Student: What is the target, and where does the binder sit?

Tutor: It is a lysozyme from Bacteroidales, possibly just one domain. The site is a mostly helical surface, largely near the end of the chain. All structures and effects on binding here are inferred by computation rather than measured.

Student: Here is the target: MERCAVFRRFGKDSVLLAVLSYNVGVYRLLGGGRLKKSRLVRKLEAGDRDIYREYVSFRMYRGKVLKGLEVRRKVEFALLFVP

And the starting minibinder, our first working design: MSPKEIRRKIKKFLSPEELSKLADAFKKPGFDEKLMEEFEEALKKNDKKGIKRAANEIIKLAQ

Predicted complex (target, then binder):
């Protein structure tokens, strides 16, 4: 099932967002229910390409910061972000 | 370590095939905390053997 379709309106950022959404969920990124739209998505919608800090901030699992998850975000960004 | 530096090292030390498979592995859920830390440590040390080993383990776990 291709999650990139959910993020199609984000164009070249769709793969990066799709990958992140498998880890944090679509609502955490786009907003929905009681969740506010993420700063990452707000910056992307505003055309701001300086999003590394926002992307790497998604480094928590069950309420704890995990170093390995932070590393994963850094590597994902390096591999998948299109400037 | 910056995203540009990470990308440079990964492209330097991994074959095109390994690079493609690693990118595909990150398109899937699944996560090994220790393996990611090992990958970063190898990258910091420019440890080609360590980088290739950790990357190929990441690829294997995603299959």
């Amino acid at each position: 099932m291709e999650r990139c379709a959910v993020f199609r309106r984000f164009g070249k950022d769709s793969v990066l967002l799709a990958v992140l959404s498998y880890n944090v969920g679509v609502y955490r990124l786009l907003g929905g229910g009681r969740l506010k739209k993420s700063r990452l998505v707000r910056k992307l919608e505003a055309g701001d390409r300086d999003i590394y800090r926002e992307y790497v901030s998604f480094r928590m699992y069950r309420g704890k910061v995990l170093k390995g998850l932070e590393v994963r975000r850094k590597v994902e960004f390096a591999l998948l972000f299109v400037p | 370590m910056s995203p540009k530096e990470i990308r440079r090292k990964i492209k330097k030390f991994l074959s095109p095939e390994e690079l493609s498979k690693l990118a595909d592995a990150f398109k899937k859920p699944g996560f090994d905390e220790k393996l990611m830390e090992e990958f970063e440590e190898a990258l910091k040390k420019n440890d080609k053997k360590g980088i290739k080993r950790a990357a190929n383990e990441i690829i294997k776990l995603a299959q």

The binder's Phe26, in helix 2, rests against the target's Arg72, Val75, Glu76 and Leu79. If I drop Phe26Lys from the panel, do I miss a better binder?

Tutor: No, predicted binding falls sharply, and the complex has no reliable pose. A charged tip probably suits the greasy patch around the target's Val75 and Leu79 poorly.

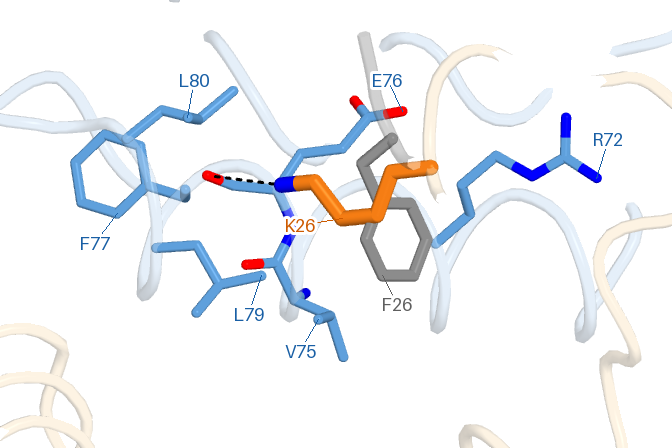
Phe26Lys near the target's Arg72, Val75, Glu76 and Leu79, with the old side chain gray, the new one orange and target residues blue. The close-ups each come from a single predicted structure, whose polar contacts are dashed; only those that persist from model to model count as bonds in the text.

Student: The binder's loop residue Phe31 touches the target's Gly68, Leu69 and Arg72, and its Glu37, in helix 3, touches Lys67. Does Phe31Trp + Glu37Leu undermine that?

Tutor: No, it builds on it, with better predicted binding, and becomes the working design. Trp31 keeps the target's Leu69 and Arg72 and reaches Tyr61 and Leu66, while Leu37 lies against Lys67 and Gly68. Broader nonpolar contact may explain the gain, but neither mutation can be credited alone.

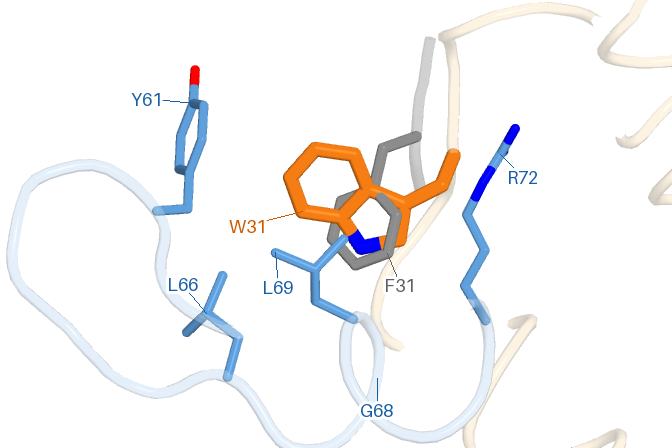
Phe31Trp with the target's Tyr61, Leu66, Leu69 and Arg72.

Student: Binder Phe26 retains its patch, and also has a backbone hydrogen bond to the target's Arg72. Would swapping to Phe26Tyr improve our hit?

Tutor: No, it is predicted to be a lateral change. The contacts are identical, suggesting that the ring does the work and the hydroxyl is merely tolerated.

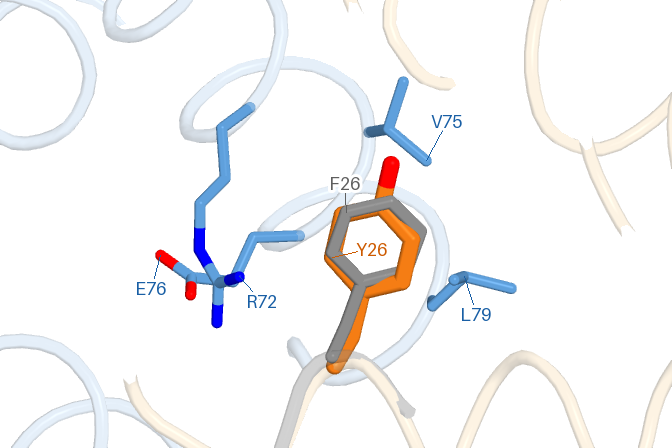
Phe26Tyr with the target's Arg72, Val75, Glu76 and Leu79.

Student: Binder Ala25, in helix 2, grazes the target's Arg72. Binder Glu33, in helix 3, hydrogen-bonds to the target's backbone from Lys67 to Leu69. Does Ala25Leu + Glu33Leu compromise binding?

Tutor: Yes, severely, in the prediction. Leu25 still only grazes Arg72. Leu33 touches the target's Leu66, Gly68 and Leu69 but cannot make those hydrogen bonds, and binder Trp31 loses Leu66. Either mutation could be responsible.

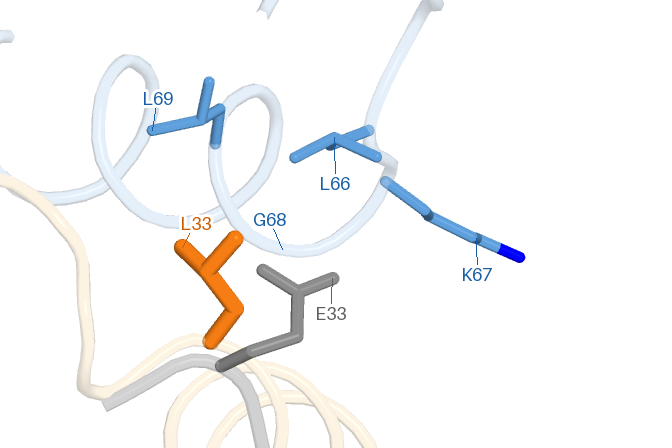
Glu33Leu beside the target's Leu66 to Leu69.

Student: In binder helix 1, Pro3 sits against the target's Tyr52, Phe77 and Ala78, and Ile10 against Leu79. True or false: Pro3Asp + Ile10Glu would boost affinity.

Tutor: False; predicted affinity drops steeply, and no dependable pose emerges. Carboxylates are costly to bury against nonpolar surfaces, a likely cause, though we cannot divide the blame.

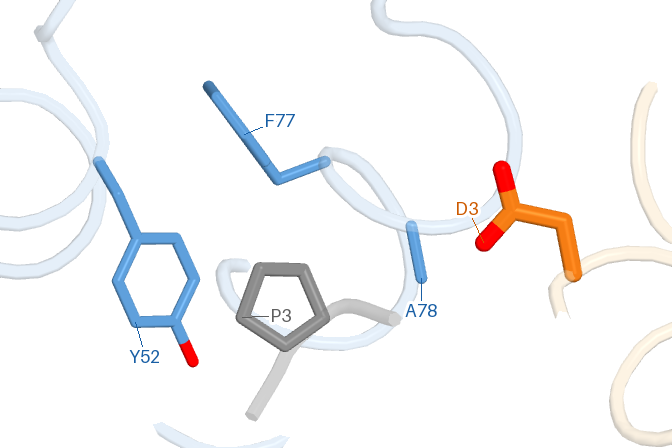
Pro3Asp, laid onto the earlier design's pose, near the target's Tyr52, Phe77 and Ala78.

Student: Is Phe26Gln + Glu33Leu expected to enhance or reduce affinity? It replaces the binder's ring beside target Val75 and its hydrogen bonds around target Gly68.

Tutor: It is expected to reduce it. Gln26 touches the target's Glu76, Leu79 and Leu80 but leaves Arg72 and Val75. Leu33 again lacks the hydrogen bonds, and binder Trp31 loses the target's Tyr61 and Leu66. Both losses may contribute.

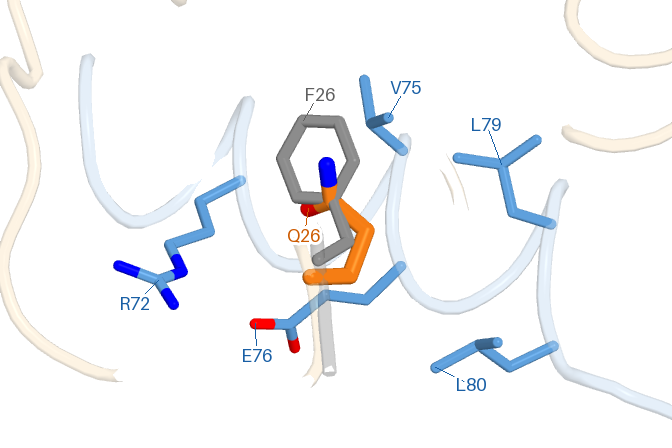
Phe26Gln with the target's Arg72, Val75, Glu76, Leu79 and Leu80.

Student: Binder Met36, in helix 3, contacts the target's Gly68, Val71 and Arg72. Would skipping Met36Asn mean missing a better binder?

Tutor: No, it is predicted to bind about the same. Asn36 gives up Arg72 but hydrogen-bonds to the backbone of Gly68, perhaps an even trade.

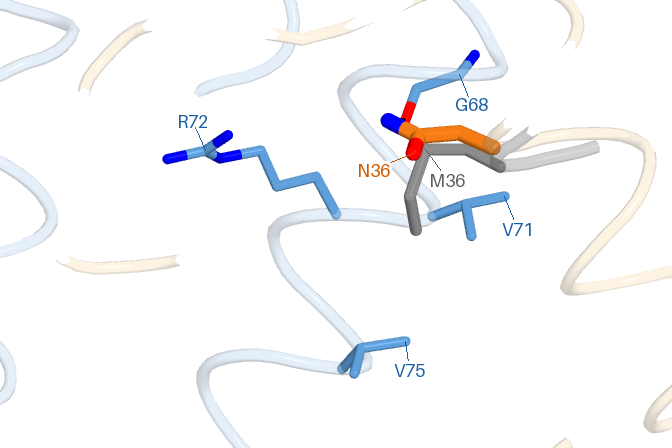
Met36Asn with the target's Gly68, Val71 and Arg72.

Student: Binder Leu19, in helix 2, brushes the target's Leu79. Binder Glu40, in helix 3, touches Val71 and forms a salt bridge with Lys67. Does Leu19Ile + Glu40Arg undermine the working design?

Tutor: No, it keeps pace in the prediction. Ile19 stays marginal, and Arg40 keeps Val71 without the salt bridge, so that charge pair looks dispensable.

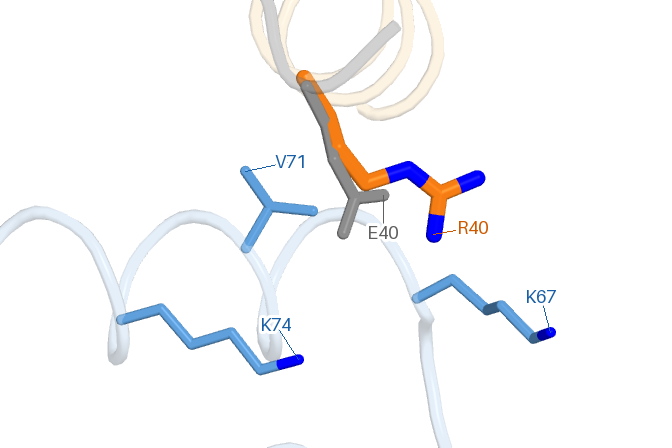
Glu40Arg with the target's Lys67, Val71 and Lys74.

Student: Would Glu33Met, replacing the binder's acid beside the target's Lys67 to Leu69 backbone, improve our hit?

Tutor: No, the predictions make it a sideways move. Met33 trades the hydrogen bonds for packing on the target's Leu66 and Gly68. Those bonds therefore seem replaceable, and their loss alone probably doesn't explain the mutants carrying Leu33.

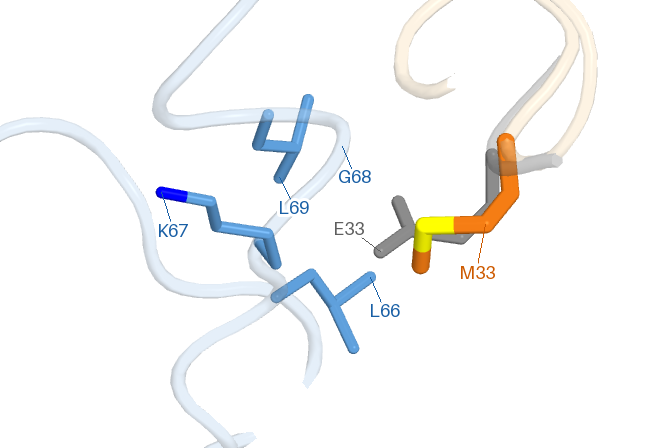
Glu33Met beside the target's Leu66 to Leu69.

Student: Binder Ile6, in helix 1, lies against the target's Lys74 and Ala78. Does Ile6Arg + Glu33Met, which also removes those hydrogen bonds, compromise binding?

Tutor: No, predicted binding matches the working design. Arg6 puts a like charge near the target's Lys74, but touches Lys74, Val75 and Ala78, which may compensate. Met33 now meets the target's Gly68, Leu69 and Arg72.

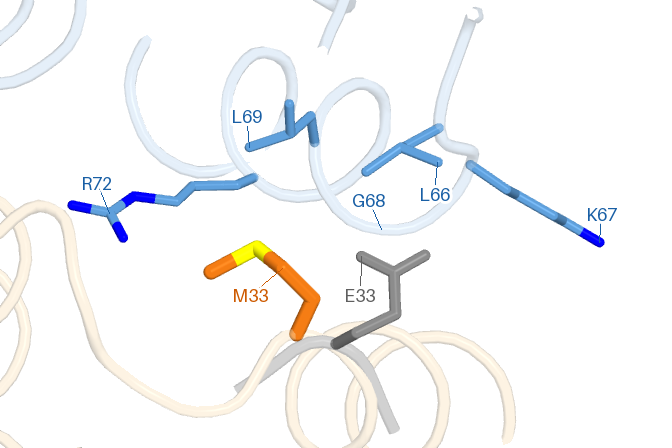
Glu33Met with the target's Gly68, Leu69 and Arg72.

Student: True or false: Ile6Trp + Glu40Met would raise affinity. Binder Ile6 touches the target's Lys74 and Ala78, and binder Glu40 its Lys67 and Val71.

Tutor: False; computed affinity falls a long way. Trp6 moves from Ala78 to Val75, and Met40 keeps its neighbors without the salt bridge. Binder Arg7 loses a hydrogen bond to the target's Ala78 backbone, and binder Ile10 slips from Leu79 to Val75. Helix 1 may have shifted.

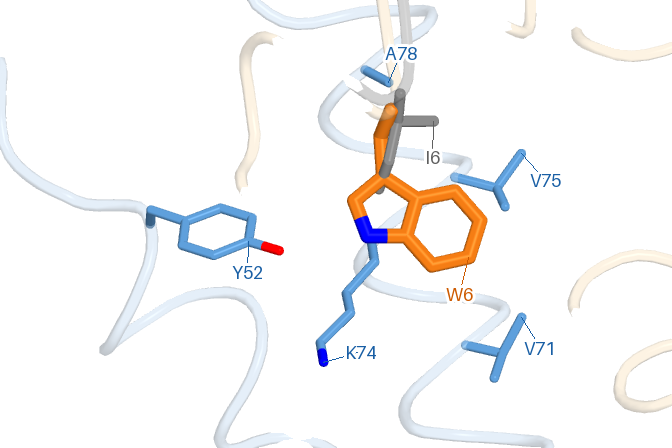
Ile6Trp with the target's Lys74, Val75 and Ala78.

Student: Is Ile6Trp + Ile10Leu expected to enhance or reduce affinity? The binder's two isoleucines cover the target's Lys74, Ala78 and Leu79.

Tutor: It is expected to do neither. Trp6 again touches the target's Lys74 and Val75, while Leu10 holds Leu79. So tryptophan can fit, and keeping the Leu79 contact may be what distinguishes this pair from the previous one.

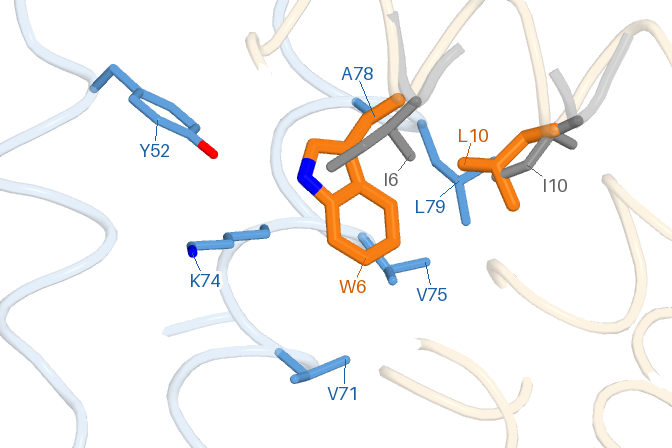
Ile6Trp + Ile10Leu with the target's Lys74, Val75, Ala78 and Leu79.

Student: Binder Ala23, in helix 2, hardly reaches the target's Leu79 and Leu80. I'm tempted to drop Ala23Lys. Would I miss a better binder?

Tutor: Yes, keep it; it is predicted to bind better and becomes the working design. Lys23 makes firm contact with Leu79. Its long hydrocarbon stem probably covers surface that alanine cannot, while its charge can remain in water.

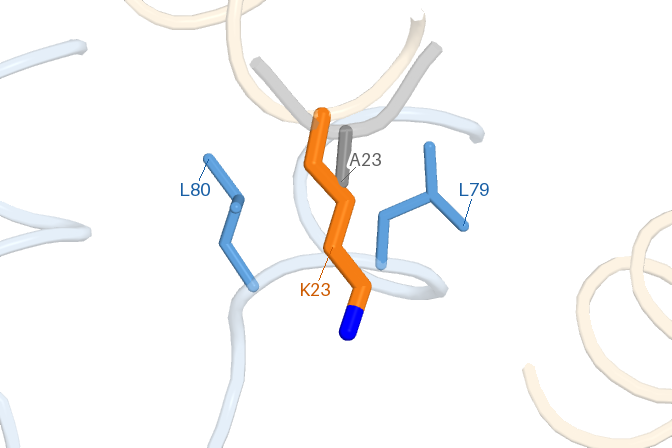
Ala23Lys with the target's Leu79 and Leu80.

Student: Binder Ile10 and Phe26 both touch the target's Leu79, with Phe26 also covering Arg72, Val75 and Glu76. Does Ile10Leu + Phe26Tyr undermine that?

Tutor: No, predicted binding holds steady. Both conservative replacements keep their contacts, and small additions elsewhere, such as binder Ile6 reaching the target's Val75, bring no clear benefit.

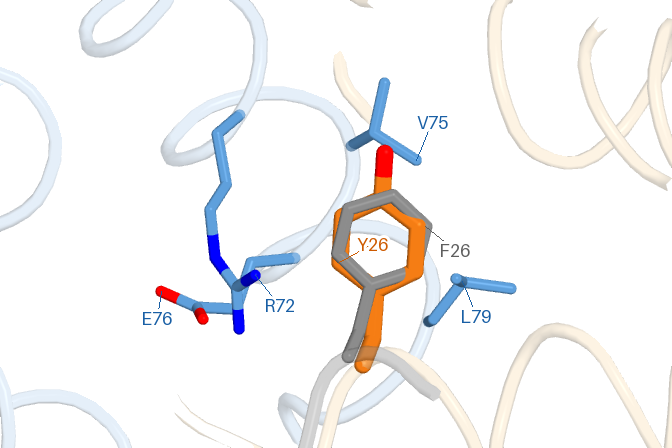
Phe26Tyr with the target's Arg72, Val75, Glu76 and Leu79.

Student: Binder Ser2, just before helix 1, has no lasting target contact. Would switching to Ser2Gly be an improvement?

Tutor: No, it is a lateral change in the prediction. Gly2 only skims the target's Tyr52, so this position probably contributes little.

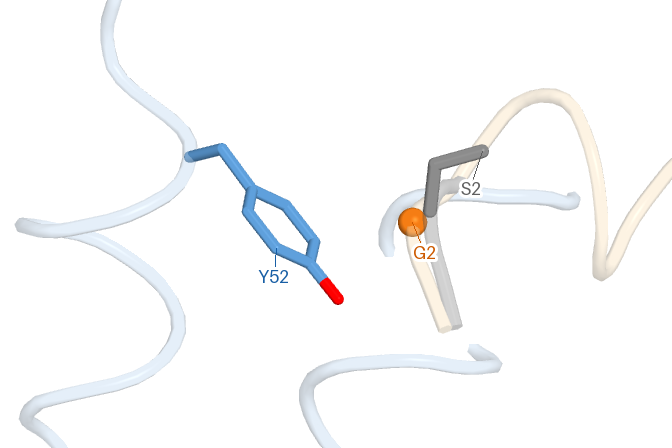
Ser2Gly near the target's Tyr52.

Student: With Lys23 in place, does Phe26Tyr alone compromise the binder's hold on the target's Arg72, Val75, Glu76 and Leu79?

Tutor: No, modelled binding is level. All those contacts persist, so the two rings again appear interchangeable.

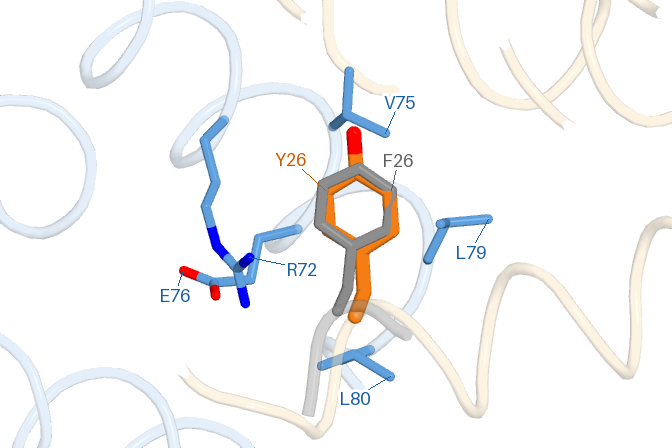
Phe26Tyr with the target's Arg72, Val75, Glu76, Leu79 and Leu80.

Student: True or false: Phe26Met + Glu33Asp would boost affinity. Binder Phe26 covers that same patch, and binder Glu33 now hydrogen-bonds to the backbone of the target's Lys67 and Gly68.

Tutor: False; predicted affinity stays level. Met26 loses Leu79 but keeps Arg72, Val75 and Glu76, while Asp33 bonds to the backbone of Gly68 and Leu69. Nonpolar bulk at binder position 26 may matter more than aromaticity.

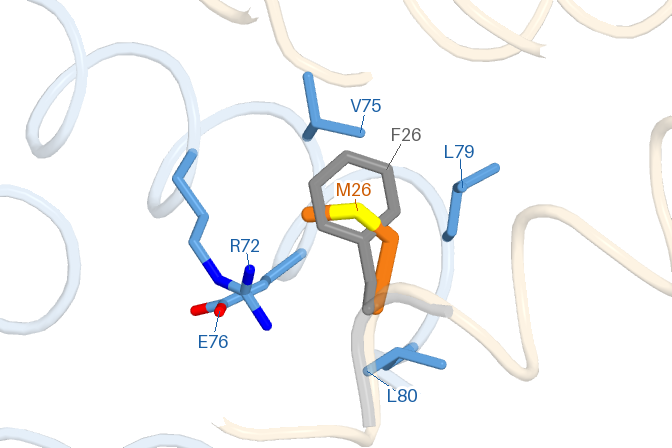
Phe26Met with the target's Arg72, Val75, Glu76 and Leu79.

Student: Which design comes out best overall?

Tutor: The one carrying Ala23Lys + Phe31Trp + Glu37Leu. It has a confidently modelled interface and is predicted to bind far better than the start.

Its sequence is: MSPKEIRRKIKKFLSPEELSKLKDAFKKPGWDEKLMLEFEEALKKNDKKGIKRAANEIIKLAQ

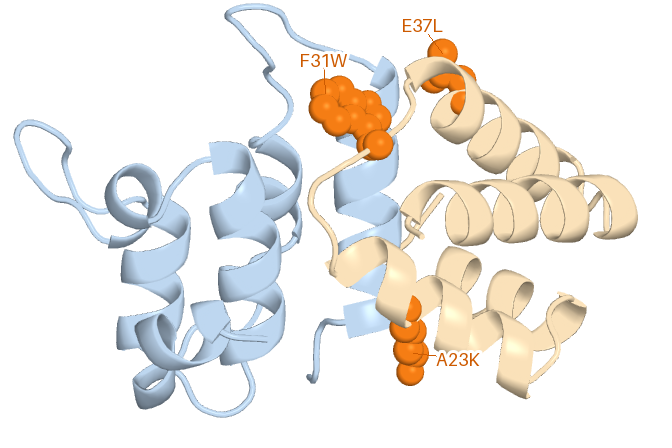
The final complex, with the target pale blue, the binder pale orange and the side chains that differ from the start as orange spheres.

Student: So what does this target want from a binder?

Tutor: The predictions favor nonpolar cover along the target's helix from Gly68 to Leu79. Binder position 26 suits phenylalanine or tyrosine, or methionine as tested alongside Asp33. Around the target's Leu79, they favor isoleucine or leucine at binder position 10 and the reach of lysine at 23. Binder Pro3 covers the target's Tyr52 and Phe77. At the other end, binder Trp31 and Leu37 are favored as a pair, spanning the target's Tyr61, Leu66 to Leu69, and Arg72.

Binder positions 6, 33, 36 and 40 accept some variety, depending on accompanying mutations. The predictions argue most clearly against lysine at 26. They also disfavor acids at 3 and 10 together, Trp6 with Met40, and Leu33 with either Leu25 or Gln26.